Side-chain swaps in a minibinder against a DUF86 domain-containing protein

The target, a DUF86 domain-containing protein from Bacteria candidate phyla: MRIDRDRLHLLHIRDAIAKIEEYVQDTTFDEFADQGRTYDAIMLQFIVIGEAINDLSSQFKEQHAAVPWHKPVGMRNQIAHGYFDVKPDIVWQTIQENVPELKKHIEGLV

The starting binder, a 64-residue miniprotein: QSEEEEEETFFPRAFRIVLRIIRRGDGERSRNILEAFIEYVRDLLGVDVDEDEILEFFREAAKQ

Computed backbone of the complex, before any changes:
Amino acid sequence: MRIDRDRLHLLHIRDAIAKIEEYVQDTTFDEFADQGRTYDAIMLQFIVIGEAINDLSSQFKEQHAAVPWHKPVGMRNQIAHGYFDVKPDIVWQTIQENVPELKKHIEGLV
Amino acid sequence: QSEEEEEETFFPRAFRIVLRIIRRGDGERSRNILEAFIEYVRDLLGVDVDEDEILEFFREAAKQ
Repeated sequence: MRIDRDRLHLLHIRDAIAKIEEYVQDTTFDEFADQGRTYDAIMLQFIVIGEAINDLSSQFKEQHAAVPWHKPVGMRNQIAHGYFDVKPDIVWQTIQENVPELKKHIEGLV
Repeated sequence: QSEEEEEETFFPRAFRIVLRIIRRGDGERSRNILEAFIEYVRDLLGVDVDEDEILEFFREAAKQ
């Protein structure tokens, strides 16, 4: 039995988004900005999302160019290159503004 | 045709990123992301991974 590689990556992205939403639902910005366990759990999910997007085929991303693939990859790049230097307010803004947009697109693709 | 799981490609890159973060971090933040990665591995693979074995693996990697 063969598994569609692009679909597998989409499922990983969906699941990572769900974890971000779960973590932030119970967290205020002040708690998030203290960079405790919830903060680092969310940072990991952005790494996961970016890596999964990088594993999507170029053809798939071209066929679905309306998805803002560059935004989560950009966040992953910031995290991978300067994890401890990333500002919590930027990550929070990404969660509030960009994650819901990505979620909507991903749910239509899975 | 040969069929392969995508988990191997996915894990090596994410694993290397996490290791780099642990090596540069302070103890608490490094432990936080290590614990998050362990939870992620369990959820992704759907396996009952021995937490102590994973923690020891990452602890040894962090000494480098």

The site on the target was mostly helical. It combined nonpolar and aromatic residues (Leu44, Ile47, Val48, Ala52, Ala80, Tyr83, Phe84) with acidic ones (Asp40, Glu51, Asp55) and basic ones (Arg5, Lys19, Arg37), and also took in Leu8, His9 and His12. The binder faced it with the first two of its three helices. All structures and binding effects described here were computed, and none was measured. Each round was compared with the reference, meaning the best design up to that point.

Round 1. The binder's first helix received glutamine in place of Glu6 and tyrosine in place of Phe10. Glu6 had formed a salt bridge with target Arg5, and Phe10 had rested on target Val48, Glu51 and Ala52. Assessed against the target, the pair was predicted to be about level with the reference and was not kept. Gln6 made no lasting contact, while Tyr10 left Val48 and added the target's His9, His12 and Asp55. The swaps may have offset each other, or each may have mattered little.

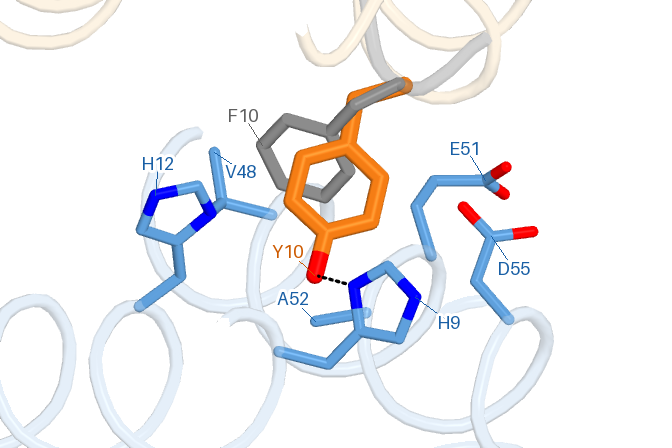
Tyrosine in place of binder Phe10, with the old side chain gray, the new one orange, and target His9, His12, Val48, Glu51, Ala52 and Asp55 blue. The close-ups each come from a single predicted structure, whose polar contacts are dashed; the discussion ignores those that don't recur across predictions.

Round 2. Glutamate was put in place of Gln1, at the binder's amino terminus, which had no stable contact with the target. Relative to the reference, the swap seemed to leave predicted complex formation unaffected, and it was set aside. Glu1 found no steady partner either, so the added charge probably had little to act on.

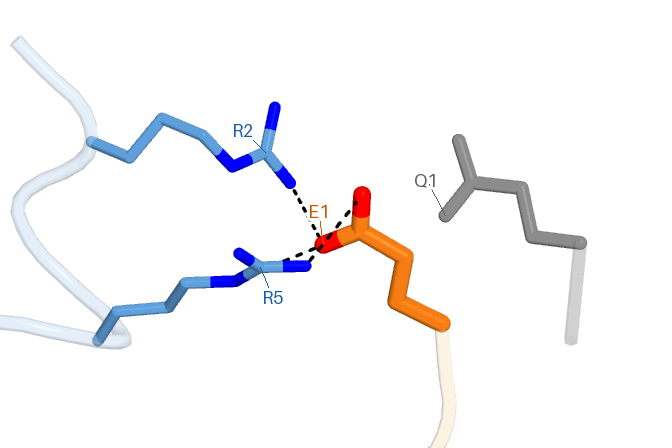
Glutamate in place of binder Gln1 with target Arg2 and Arg5, the old binder overlaid on the new pose.

Round 3. This variant had lysine in place of Arg13 and alanine in place of Ile33. In the first helix, Arg13 had bridged to target Glu51 and Asp55 and hydrogen-bonded to the Glu51 backbone. In the second, Ile33 had lain against target Leu44 and Tyr83. The expectation from the models was much weaker binding, and the pair was rejected. The binder could not be placed reliably. Alanine may have left a hydrophobic gap, but this round could not separate the two swaps.

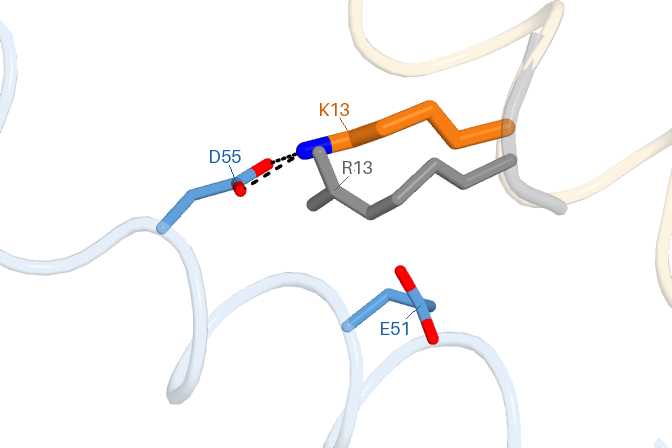
Lysine in place of binder Arg13, with target Glu51 and Asp55.

Round 4. Alanine went in place of Gly25, a binder loop residue that only grazed target Phe84. Calculations indicated that this was roughly neutral toward complex formation, so glycine stayed. The new methyl group sat against Phe84, and binder Ile33 reached target Asp40. However, binder Arg29 lost its packing against Asp40, Asn32 its hydrogen bond to it, and Ala36 its contact with target Leu44. Gains and losses plausibly cancelled.

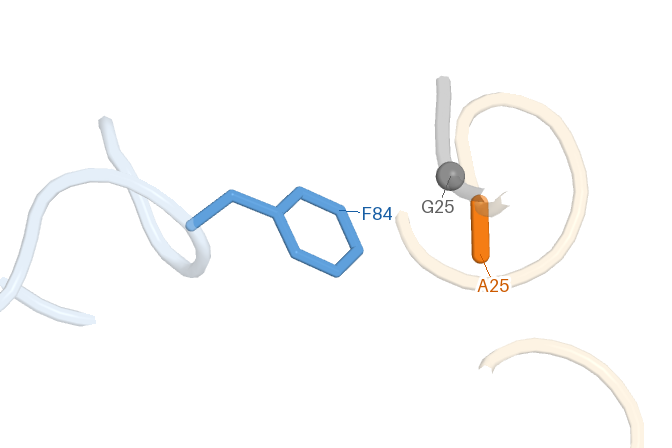
Alanine in place of binder Gly25, with target Phe84.

Round 5. The binder was changed by lysine in place of Arg13 and glutamine in place of Arg24. Arg13 had engaged target Glu51 and Asp55, whereas Arg24, at the end of the first helix, had just brushed target Phe84. What followed was a predicted enhancement of binding, and the variant became the reference. Lys13 kept only the salt bridge to Asp55, and Gln24 still brushed Phe84, so the contacts did not explain the gain. Lysine was evidently tolerated here, which cast suspicion on Ala33 in round 3.

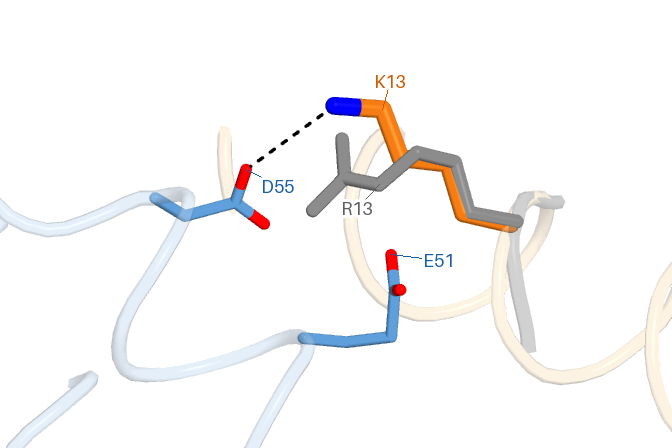
Lysine in place of binder Arg13, shown beside target Glu51 and Asp55.

Round 6. Glutamate was introduced in place of Ile17 and methionine in place of Arg29. Ile17, in the first helix, had met target Ile47, Glu51 and Ala80. Arg29, in the second, had lain along target Gln35, Tyr39 and Phe84 and formed a salt bridge with Asp40. Incorporating both was predicted to reduce affinity sharply, and they were discarded. No trustworthy binding pose emerged. Either swap could have been responsible, since one brought an acid to a partly nonpolar patch beside Glu51 and the other removed the countercharge for Asp40.

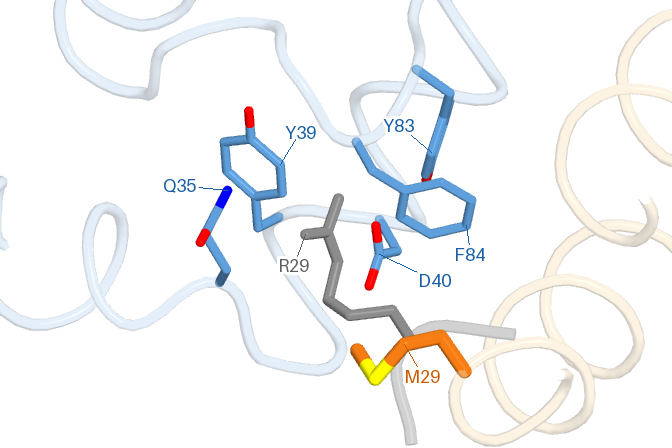
Methionine in place of binder Arg29 with target Gln35, Tyr39, Asp40, Tyr83 and Phe84, the variant overlaid on the earlier design's pose.

Round 7. The swaps were leucine in place of Ile21 and tyrosine in place of Asn32. Ile21, in the first helix, had leaned on target Tyr83 and Phe84. Asn32, in the second, had touched target Arg37 and hydrogen-bonded to Asp40. The prediction placed the variant far below the reference, and it was dropped. Its position on the target was uncertain. A bulky ring may have been a poor fit for the asparagine's polar niche, though leucine's different branching could also have disturbed packing.

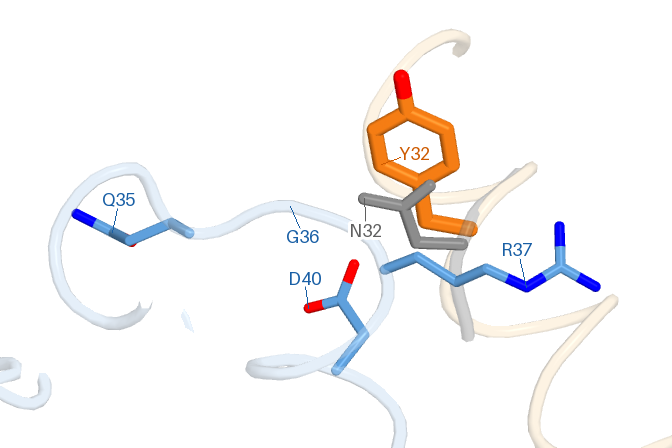
Tyrosine in place of binder Asn32, with target Gln35, Gly36, Arg37 and Asp40.

Round 8. Isoleucine was put in place of Ala14, a first-helix residue that scarcely reached target Ile47 and Glu51. Relative to the reference, this swap seemed to favor complex formation strongly in the models, and it was carried forward. Ile14 fitted against target Ile47, Val48 and Glu51, probably filling space that a methyl group had left empty. Elsewhere, binder Glu6 gained target Leu8 and Phe10 gained His12, while binder Ile17 lost Ala80 and Phe37 lost Leu44.

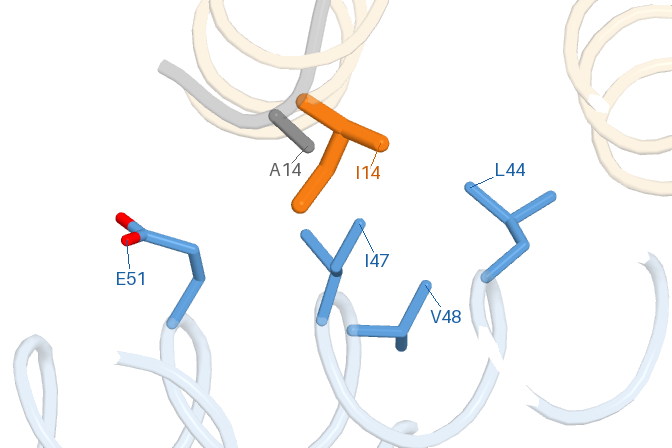
Isoleucine in place of binder Ala14, with target Leu44, Ile47, Val48 and Glu51.

Round 9. Isoleucine was tried in place of Ala62, in the binder's third helix and without steady target contact. The computed expectation was stronger binding, and the variant became the reference. Ile62 did not engage the target either. Better packing within the binder was conceivable, but the interface offered no explanation.

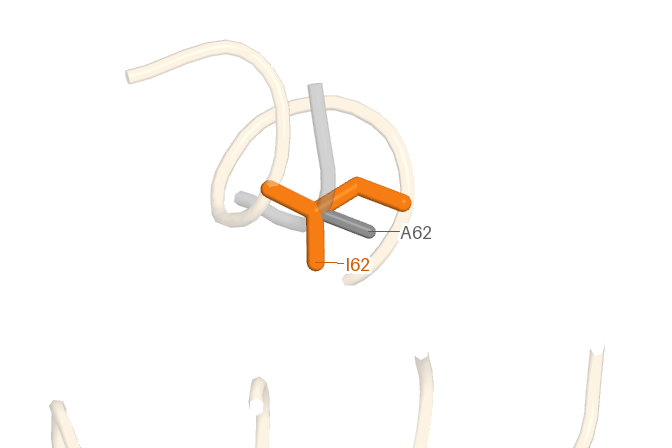
Isoleucine in place of binder Ala62, with no target residue near enough to draw.

Round 10. The binder received glycine in place of Lys13 and leucine in place of Tyr40. Lys13 had paired with target Asp55, and Tyr40, in the second helix, had covered target Leu44 and Val48. Calculations indicated that the pair disfavored complex formation, and it was not kept. Leu40 retained both partners, but Gly13 merely skimmed target Glu51. Binder Glu7 lost target Leu8 and His12, and Phe10 lost Val48, although Ile17 and Ile33 added contacts. The missing salt bridge and glycine's low helix propensity were plausible causes, but leucine could not be cleared.

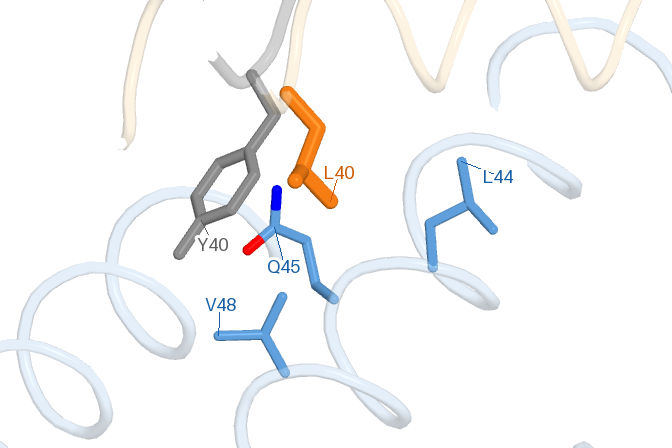
Leucine in place of binder Tyr40, with target Leu44, Gln45 and Val48.

Round 11. The changes were aspartate in place of Glu7 and threonine in place of Glu35. In the first helix, Glu7 had touched target Leu8 and hydrogen-bonded to His12. In the second, Glu35 had formed a salt bridge with target Arg37. No clear net effect on binding was predicted, and the reference stood. Asp7 kept the hydrogen bond, binder Glu3 picked up Leu8, and Thr35 made only glancing contact with Arg37. That salt bridge therefore appeared dispensable, at least in this combination.

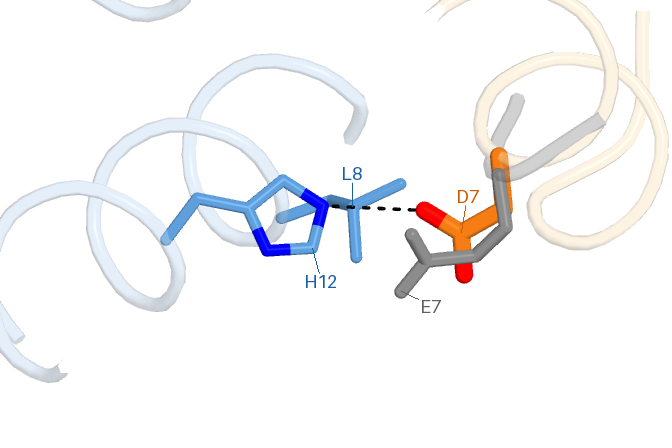
Aspartate in place of binder Glu7, with target Leu8 and His12.

Round 12. The binder's third helix took glutamate in place of Asp52 and alanine in place of Lys63, neither of which had held a contact with the target. Incorporating them was not expected to alter affinity appreciably, and they were left out. The new residues also stayed off the interface, which probably explained the indifference.

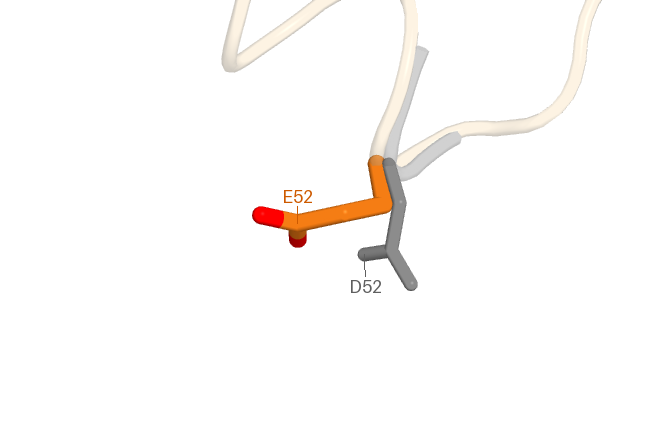
Glutamate in place of binder Asp52, with no target residue within drawing range.

Round 13. Histidine went in place of the binder's Leu44, a second-helix residue that by now only grazed target Asp15. The calculation placed this swap below the reference, so leucine stayed. His44 met target His12 and hydrogen-bonded to Asp15, and binder Phe37 regained the target's Leu44. However, binder Glu7 lost its hydrogen bond to His12, Glu6 lost target Leu8, and Tyr40 lost target Leu44. The new polar contact apparently did not repay the disturbance around it.

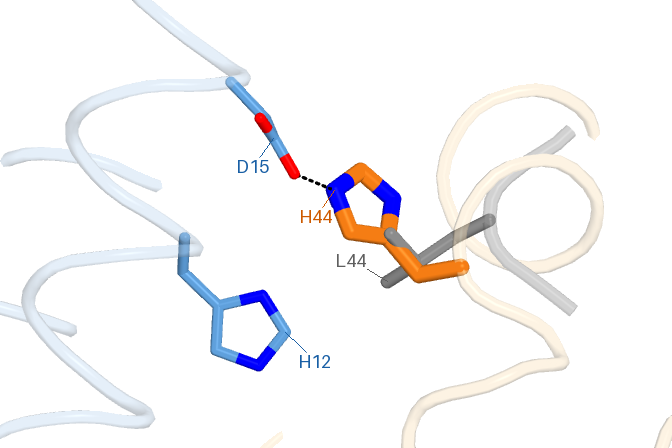
Histidine in place of binder Leu44, with target His12 and Asp15.

Round 14. Phenylalanine was put in place of Lys13, the binder's salt-bridge partner for target Asp55. Relative to the reference, it seemed to disfavor predicted complex formation heavily, and it was rejected. Phe13 lay against target Glu51 with no charge to offer, and binder Glu7 again lost target Leu8 and His12. A like-charge approach between binder Arg20 and target Arg76 disappeared, but did not rescue the design. Together with the arginine, lysine and glycine variants, this single swap suggested that the acidic patch preferred a cation.

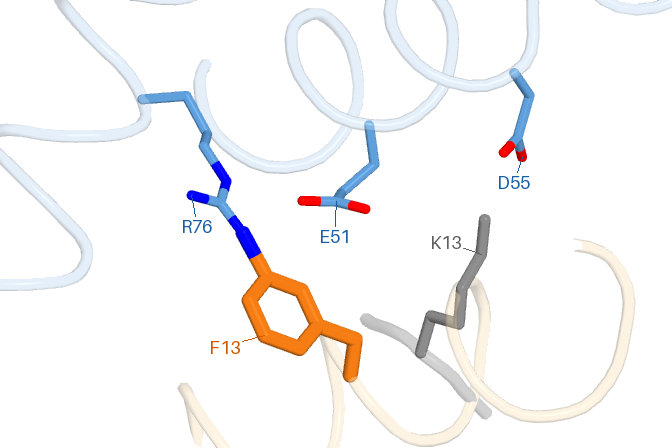
Phenylalanine in place of binder Lys13, with target Glu51, Asp55 and Arg76.

Round 15. This variant had leucine in place of Phe11 and aspartate in place of Glu35. Phe11, in the first helix, had lightly touched target His12, and Glu35 had paired with target Arg37. The models suggested stronger binding, and both swaps entered the reference. Leu11 had no steady target contact, while Asp35 preserved the salt bridge. Binder Ile17 regained target Ala80, and binder Arg20 no longer sat close to target Arg76. Better packing and less repulsion may have helped, but neither swap could be credited alone.

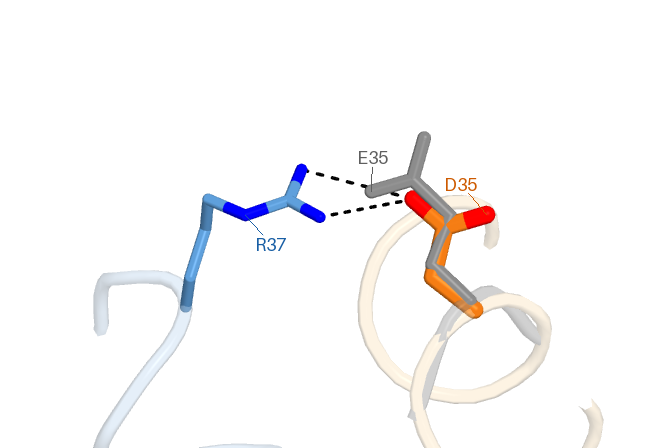
Aspartate in place of binder Glu35, with target Arg37.

Round 16. Methionine was tried in place of Glu6, which now touched target Leu8, hydrogen-bonded to His9 and bridged to Arg5. Calculations indicated that the swap was about neutral toward complex formation, and glutamate remained. Met6 gave up those partners for target His12, which binder Phe10 ceased to touch. As in round 1, losing the Arg5 salt bridge seemed to cost little, perhaps because water competes well for such pairs at an interface's edge.

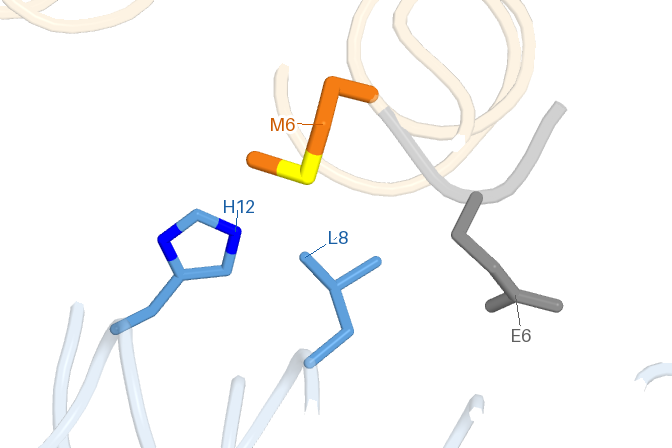
Methionine in place of binder Glu6 with target Leu8 and His12, the old binder overlaid on the new pose.

Round 17. The binder was changed by glutamate in place of Asp43, a second-helix residue paired with target Lys19. No real change in binding was predicted, and the swap was not adopted. Glu43 formed the same salt bridge, so the flexible lysine could presumably accommodate either length of acid.

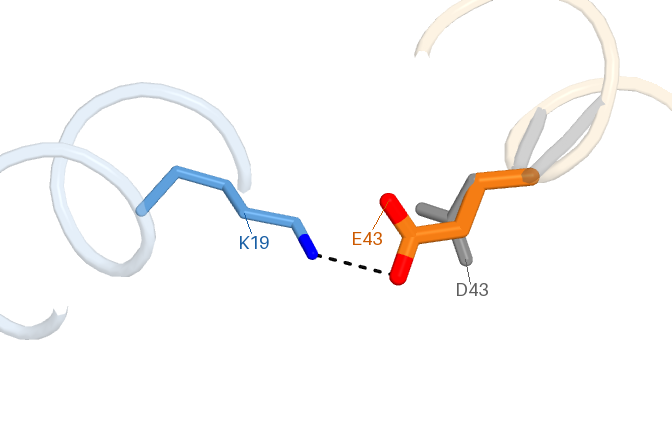
Glutamate in place of binder Asp43, with target Lys19.

The best design overall came from round 15 and carried Leu11, Lys13, Ile14, Gln24, Asp35 and Ile62. It was predicted to bind far better than the starting design, with a confidently modelled interface.

Its sequence: QSEEEEEETFLPKIFRIVLRIIRQGDGERSRNILDAFIEYVRDLLGVDVDEDEILEFFREAIKQ

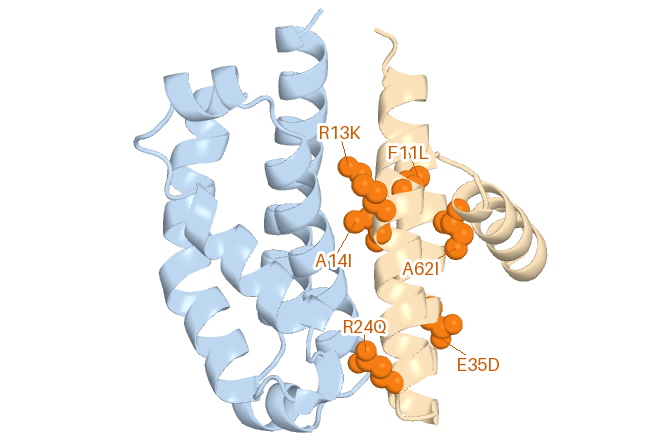
The whole final complex, with the target pale blue, the binder pale orange, and side chains that differ from the start as orange spheres.

For this target, the predictions favored a hydrophobic center flanked by complementary charges. The clearest evidence was for isoleucine at binder position 14, against target Ile47 and Val48, and a positive side chain at 13, facing target Asp55. Binder Phe10, Ile17, Ile21, Ile33 and Tyr40 supplied further nonpolar packing, while Arg29 and Asn32 engaged target Asp40, although none of these was tested alone. Acids at binder positions 6, 35 and 43 met target Arg5, Arg37 and Lys19, but the first two appeared replaceable and the third could be either length. Ile62 was favored without touching the target.

The predictions argued against phenylalanine at binder position 13 and histidine at 44. They also disfavored the pairs Gly13 with Leu40, Glu17 with Met29, Leu21 with Tyr32, and Lys13 with Ala33, where the alanine was the likelier cause. Overall, they favored filling the nonpolar space at the center while preserving the partners of target Asp40 and Asp55.